User: An isoleucine in the target, a bacterial HNH nuclease domain-containing protein, is surrounded by side chains from two helices of a 90-residue minibinder. How do mutations in that binder affect the interface?

Target: MSKAYVSAALKRLVCNRADFACEYCLMPEISVFVPHEIDHIIAEKHGGQTNENNLALACTICNKYKGSDLASIDPMNGEIVRLYHPRRDRWREHFKLEKGEIIPLTSIARVTVKLLQINRPERVEERRLLSQANILDIP

Starting binder: EELSEEEEYLKKRFFKKLYVRMLMMYLQAEEDMEDLKESGEFSPEELEELLRYVRRRKEKLKQMIEAFEEYLRENGYESIIDEFRGVFED

Modelled complex:
Amino acid sequence: MSKAYVSAALKRLVCNRADFACEYCLMPEISVFVPHEIDHIIAEKHGGQTNENNLALACTICNKYKGSDLASIDPMNGEIVRLYHPRRDRWREHFKLEKGEIIPLTSIARVTVKLLQINRPERVEERRLLSQANILDIP
Amino acid sequence: EELSEEEEYLKKRFFKKLYVRMLMMYLQAEEDMEDLKESGEFSPEELEELLRYVRRRKEKLKQMIEAFEEYLRENGYESIIDEFRGVFED
């Protein structure tokens, strides 16, 4: 497998598994103009494999800000903490959705929300509207 | 609280953009199915798998569109639906 190439079959599996929504910020692909991307949860440069256990569907904003990072600094206590892992972690154990805001419940969630810019005002407002229209699902 | 006229305008504009995108994606899924059937590029097994994937996505889109239309009608945004009447119906 060449660098970063993801087969059509694997893309279909990842998209279907995610129900076509970003697995970090919940944004449905249908609600954005720029298609969601396949995210290597552990970046290939860190030894991450291209298989169903290391792939997630992510919106372009989450994918951009996550980049190849595996961890960041928790703003509450200064500790280095790993990012949320869509295949190993459960979203509801780490985050709570409230009126479009994704509230972190754990140190993992705090670093993830901050690094991925999940709660920028415009993103919160879009999720608030989608939630009012019953289009936003919590996994 | 009550939205300002500016906030209400932006909300309606957001819902309109969302609705148009749902319709466009649904129509694209229909076209994709026909293109796959006509291409001749796939074995019967490959074609069936691809068609199942597109059908699942299309059905999900249809369910989302119907739910959103219900929301729009119930919340005073039926004009958005009316503007694009016929795009979804063939």

Advisor: That residue is the target's Ile30. Every structure and binding outcome here is computed, not measured. Each design is built on the current lead, initially the starting binder, and compared with it. Mutated residues belong to the binder, and the partners they touch belong to the target.

User: What about tryptophan in place of Arg21 and tyrosine in place of Phe68?

Advisor: Arg21, on the first helix, lies along target residues 30 to 33, hydrogen-bonding to the backbone of Ile30 and Val32. Phe68, on the second, touches Ala133 and Ile135. Predicted binding is far weaker, with no reliable placement. A rigid ring probably cannot copy arginine's reach to the backbone, though tyrosine's hydroxyl may also interfere.

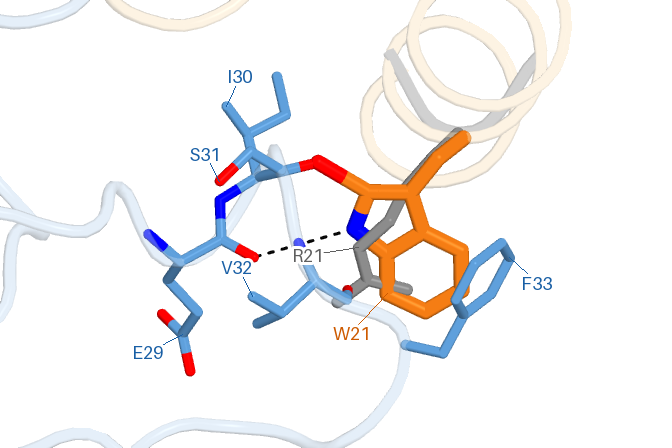
Tryptophan in place of Arg21 near target Ile30 and Val32, with the old side chain gray, the new one orange and target residues blue. Here and below, any dashes link polar atoms that lie close in one sampled model; some don't hold up in repeat predictions, and the text doesn't count them.

User: And aspartate in place of Met22, with tryptophan in place of Tyr53?

Advisor: Met22 rests against Ile30 and Ile135, and Tyr53 against Arg12 and Phe20. This design ranks far lower and finds no dependable pose. Burying a charge beside two isoleucines is likely costly, and the larger ring may not fit.

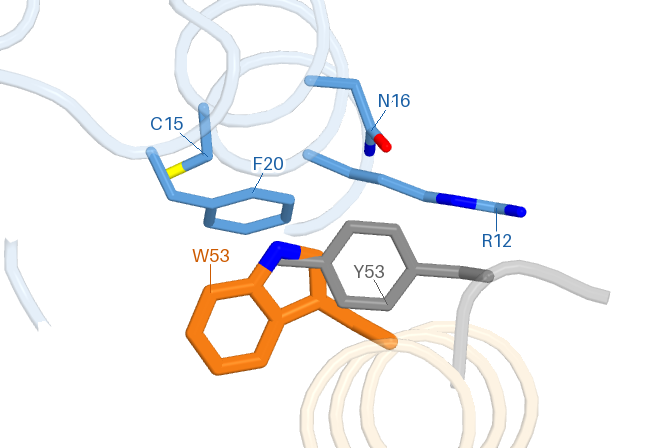
Tryptophan in place of Tyr53, with target Arg12 and Phe20.

User: Serine in place of Phe14 and isoleucine in place of Leu61?

Advisor: Phe14 covers Glu126, Leu129 and Leu130, while Leu61 touches Ile30. The modelled interaction gets weaker. Ile61 still meets Ile30, but Ser14 only grazes Leu129, so lost hydrophobic cover is the likelier cause.

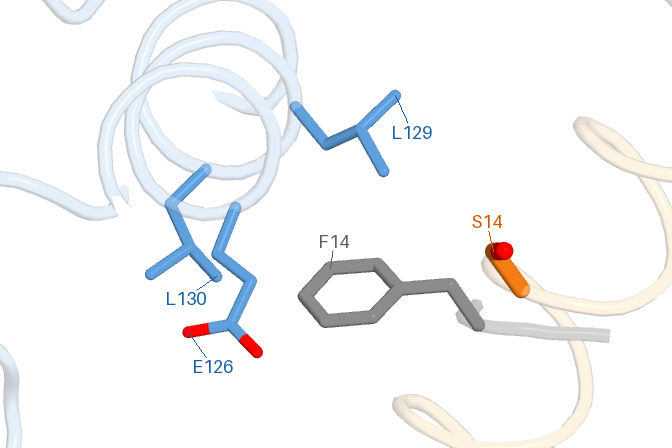
Serine in place of Phe14, with target Glu126, Leu129 and Leu130.

User: What happens with glutamate in place of Leu18 and asparagine in place of Leu61?

Advisor: Leu18 sits among Ser31, Leu130 and Ile135, and Leu61 beside Ile30. The pair is predicted to weaken binding greatly, leaving the arrangement uncertain. Both put polar groups against largely greasy surface, which presumably cannot repay the cost of shedding water.

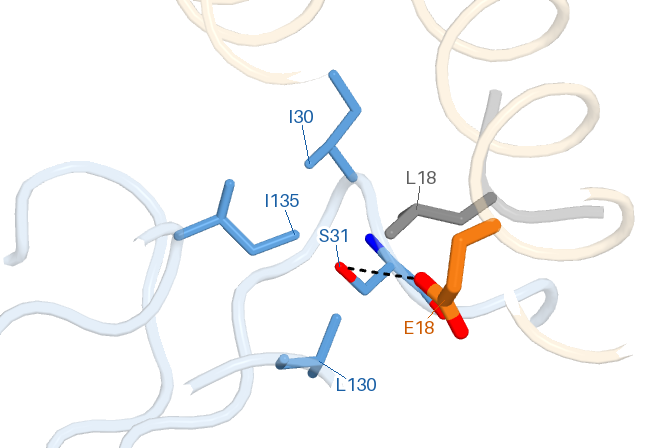
Glutamate in place of Leu18, with target Ser31, Leu130 and Ile135.

User: Lysine in place of Arg21, plus histidine in place of Tyr71?

Advisor: Arg21 makes those two backbone hydrogen bonds, and Tyr71 lies against Gln132 and Ala133. Predicted binding is reduced. Lys21 keeps the Val32 bond and touches Ile30, while His71 touches Ala133 and bonds to Gln132's backbone. Binder Arg57 also loses its salt bridge to Glu29. Neither mutation can be singled out.

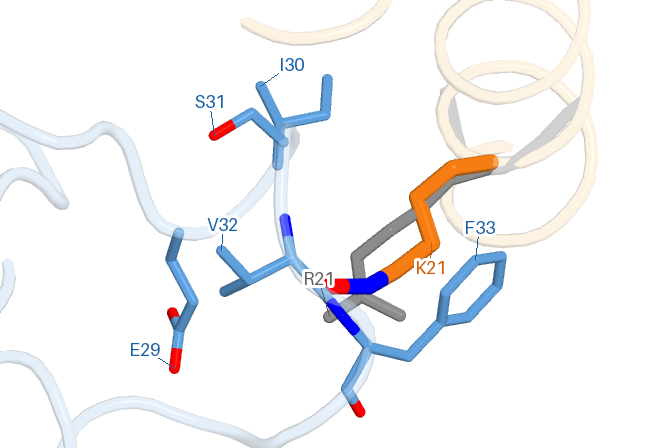
Lysine in place of Arg21, with target Ile30 and Val32.

User: How about leucine in place of Phe14 and glutamine in place of Arg21?

Advisor: Phe14 covers Leu129 and Leu130, and Arg21 holds the backbone at Ile30 and Val32. Predicted binding is much weaker, and the binder has no settled position. Leucine offers less surface, and glutamine is shorter and uncharged, so both contacts may suffer.

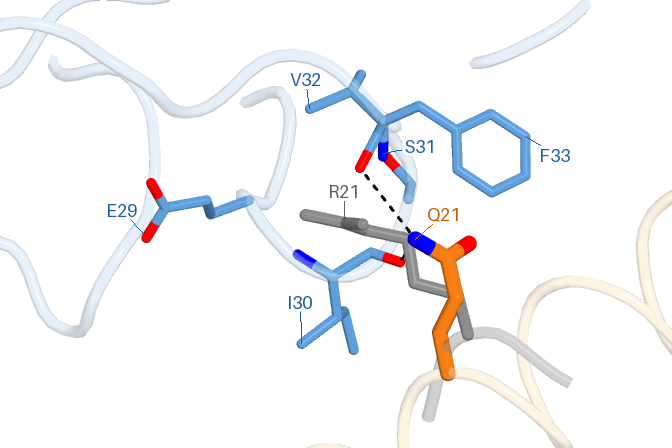
Glutamine in place of Arg21, with target residues Glu29 to Phe33.

User: Isoleucine in place of Leu50 and lysine in place of Arg57?

Advisor: On the second helix, Leu50 touches Arg12, while Arg57 leans on Phe20 and pairs with Glu29. The design ranks higher and becomes the current lead. Ile50 and Lys57 keep Arg12 and Phe20, though the Glu29 bridge goes. Binder Tyr53 gains Cys15, and binder Arg56 gains a salt bridge to Asp19, suggesting that the helix seats better.

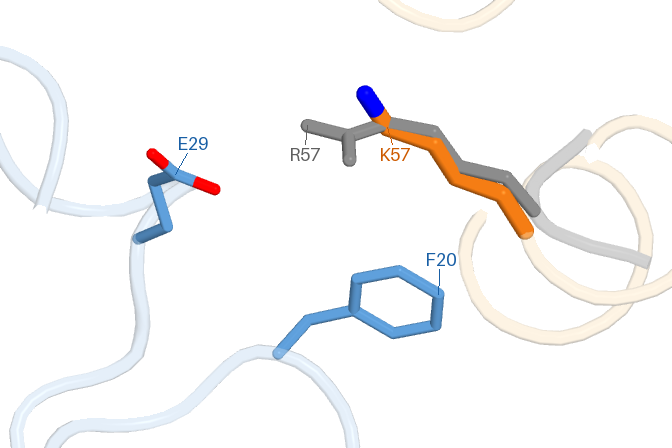
Lysine in place of Arg57, with target Phe20 and Glu29.

User: Arginine in place of Tyr53 and histidine in place of Tyr71?

Advisor: Tyr53 now spans Arg12, Cys15, Asn16 and Phe20, and Tyr71 meets Gln132 and Ala133. The modelled interaction gets far weaker, with no trustworthy pose. Arg53 would trade a broad ring for a positive charge beside the target's Arg12, a plausible penalty, though His71 may contribute.

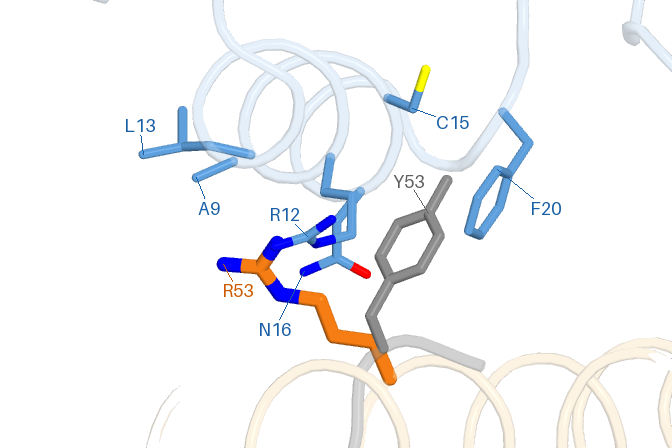
Arginine in place of Tyr53, with target Arg12, Cys15, Asn16 and Phe20.

User: What of threonine in place of Glu49, with arginine in place of Lys57?

Advisor: Glu49 forms a salt bridge with Arg12, and Lys57 touches Phe20. Predicted binding is sharply reduced. Thr49 makes no lasting contact, Arg57 meets Phe20 without recovering Glu29, and binder Tyr53 slips off Cys15 and Phe20. The lost charge pair may matter, but undoing Lys57 could too.

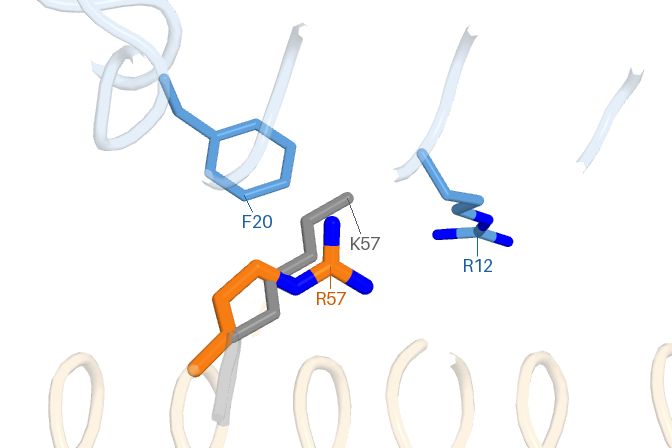
Arginine in place of Lys57, with target Arg12 and Phe20.

User: Glutamate in place of Phe14 and lysine in place of Phe68?

Advisor: These rings cover Leu129 and Leu130, and Ala133 and Ile135, respectively. The design ranks far lower and has no convincing placement. Charged ends probably suit these nonpolar patches poorly.

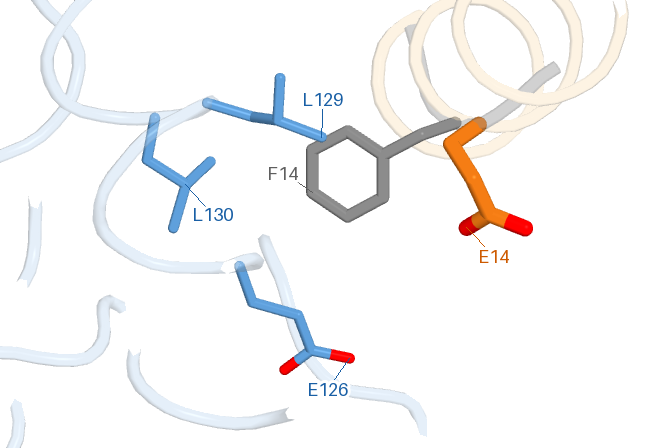
Glutamate in place of Phe14, with target Glu126, Leu129 and Leu130.

User: Tyrosine in place of Phe14 and serine in place of Lys60?

Advisor: Phe14 touches the two leucines, and Lys60 forms salt bridges with Asp19 and Asp137. Predicted binding is much weaker. Tyr14 keeps both leucines and adds Glu126, whereas Ser60 hardly reaches Asp19. That points toward the missing bridges, without clearing tyrosine.

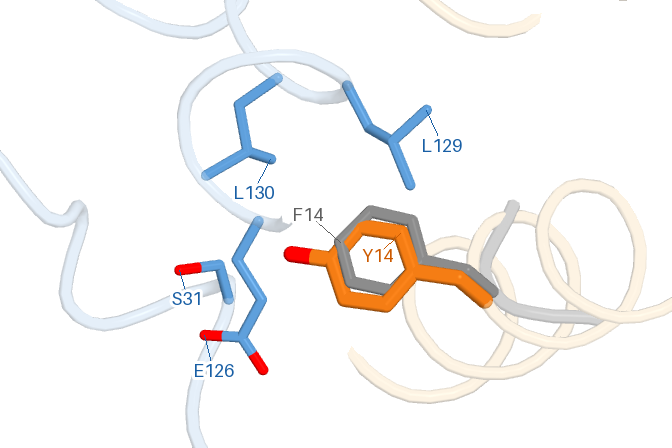
Tyrosine in place of Phe14, with target Glu126, Leu129 and Leu130.

User: Glutamine in place of Met22, together with glutamate in place of Tyr71?

Advisor: Met22 contacts Ile30 and Ile135, and Tyr71 contacts Gln132 and Ala133. These mutations are predicted to weaken binding severely, and no clear pose emerges. An amide between isoleucines and the loss of a flat ring are both possible causes.

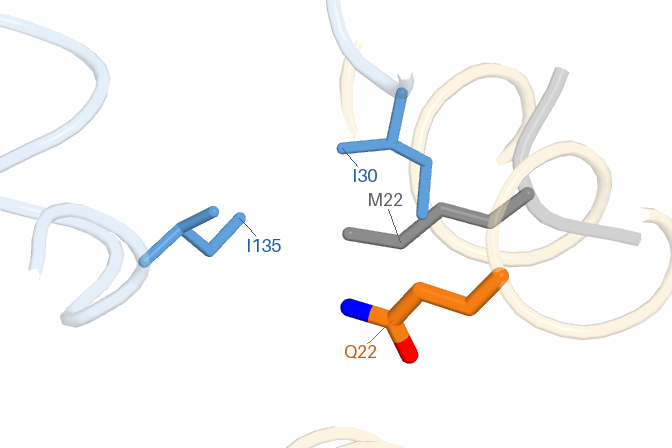
Glutamine in place of Met22, with target Ile30 and Ile135.

User: And glutamine in place of Tyr53, with arginine in place of Leu61?

Advisor: Tyr53 fills the patch between Arg12 and Phe20, while Leu61 borders Ile30. The modelled interaction gets much weaker, and its geometry is uncertain. Glutamine likely covers too little, and arginine brings charge to a hydrophobic contact.

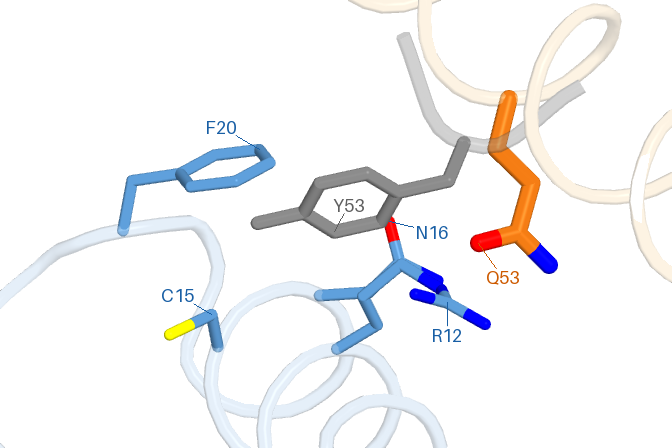
Glutamine in place of Tyr53, with target Arg12, Cys15, Asn16 and Phe20.

User: Alanine in place of Met22 and glutamine in place of Met64?

Advisor: Both methionines touch Ile30 and Ile135, and Met64 also reaches Pro28. Predicted binding is improved, making this the current lead. Ala22 just brushes Ile30, and Gln64 rests against it. Binder Leu18 gains contacts with Ile30 and Leu130, and binder Arg21 bonds to Glu29's backbone, although Leu61 leaves Ile30. Less bulk may let the first helix settle closer.

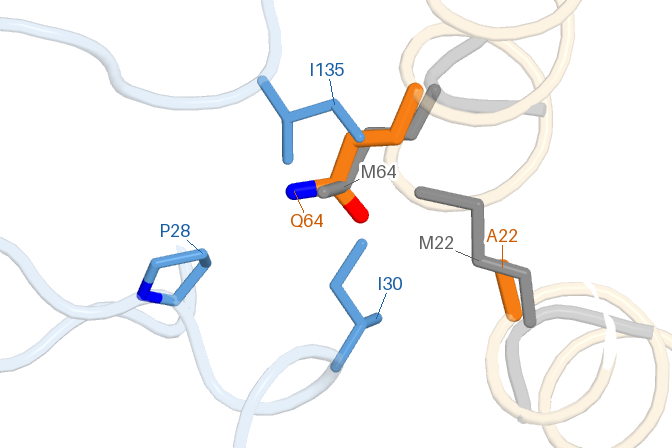
Alanine in place of Met22 and glutamine in place of Met64, with target Pro28, Ile30 and Ile135.

User: Valine in place of Leu18 and lysine in place of Arg21?

Advisor: Leu18 touches Ile30, Ser31, Leu130 and Ile135, and Arg21 bonds to the backbone of Glu29, Ile30 and Val32. Predicted binding is stronger, and both mutations join the current lead. Val18 gives up Ile135, Lys21 keeps only the Val32 bond and its Ile30 contact, and binder Ala22 sits more firmly on Ile30. Fewer hydrogen bonds hardly explain the gain; a closer fit might. Lys21 appeared earlier in a design that ranked lower, so its neighbours or partner mutation seem to matter.

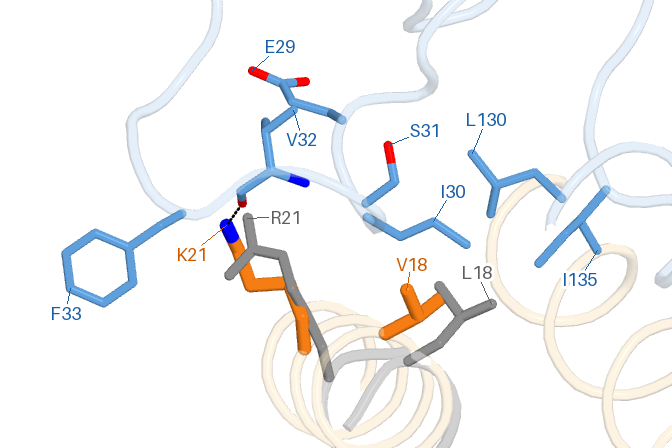
Valine in place of Leu18 and lysine in place of Arg21, with target Ile30, Ser31, Val32 and Leu130.

User: Tryptophan in place of Ala22 and asparagine in place of Arg56?

Advisor: Ala22 touches Ile30, while Arg56 hydrogen-bonds to Asn16, lies on Phe20 and pairs with Asp19. This design ranks far lower, without a credible pose. Tryptophan probably crowds Ile30, and asparagine cannot replace the salt bridge.

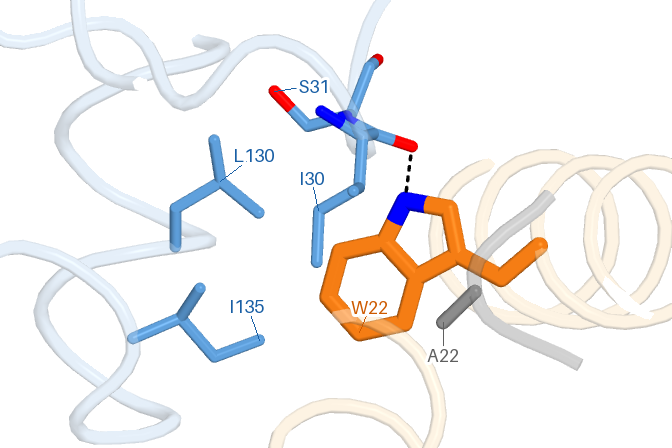
Tryptophan in place of Ala22, with target Ile30 and Ile135.

User: Which design comes out best overall?

Advisor: The one carrying Val18, Lys21, Ala22, Ile50, Lys57 and Gln64. Its predicted binding is far stronger than the starting binder's, and its interface is modelled confidently.

Final binder: EELSEEEEYLKKRFFKKVYVKALMMYLQAEEDMEDLKESGEFSPEELEEILRYVRRKKEKLKQQIEAFEEYLRENGYESIIDEFRGVFED

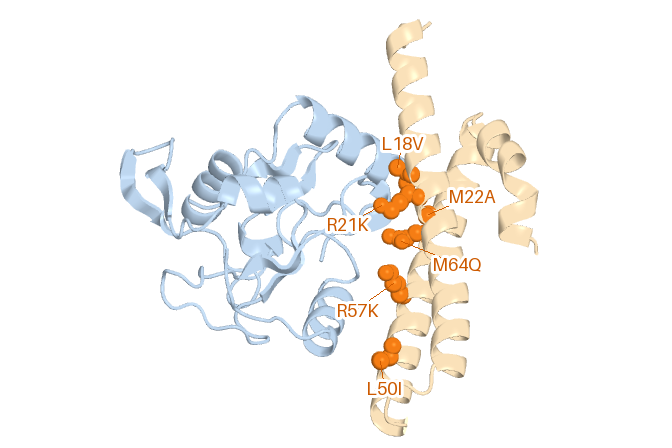
The final complex, with the target pale blue, the binder pale orange and side chains that differ from the start as orange spheres.

User: So what does this target want from a binder?

Advisor: The predictions favor compact nonpolar residues at binder positions 18 and 22 around the target's Ile30, with lysine or arginine at 21 reaching Val32's backbone. They favor aromatic cover from binder Phe14 on Leu129 and Leu130, Phe68 on Ala133 and Ile135, Tyr71 on Gln132 and Ala133, and Tyr53 between Arg12 and Phe20. Complementary charges complete the interface: binder Glu49 facing Arg12, Arg56 facing Asp19, and Lys60 facing Asp19 and Asp137.

They disfavor charged or polar replacements at binder positions 14, 18, 22 and 61, tryptophan at 21, 22 or 53, and shortening the salt-bridging residues at 49, 56 and 60, although glutamine is accommodated at 64. Because the mutations come in pairs, each single-position preference remains an inference.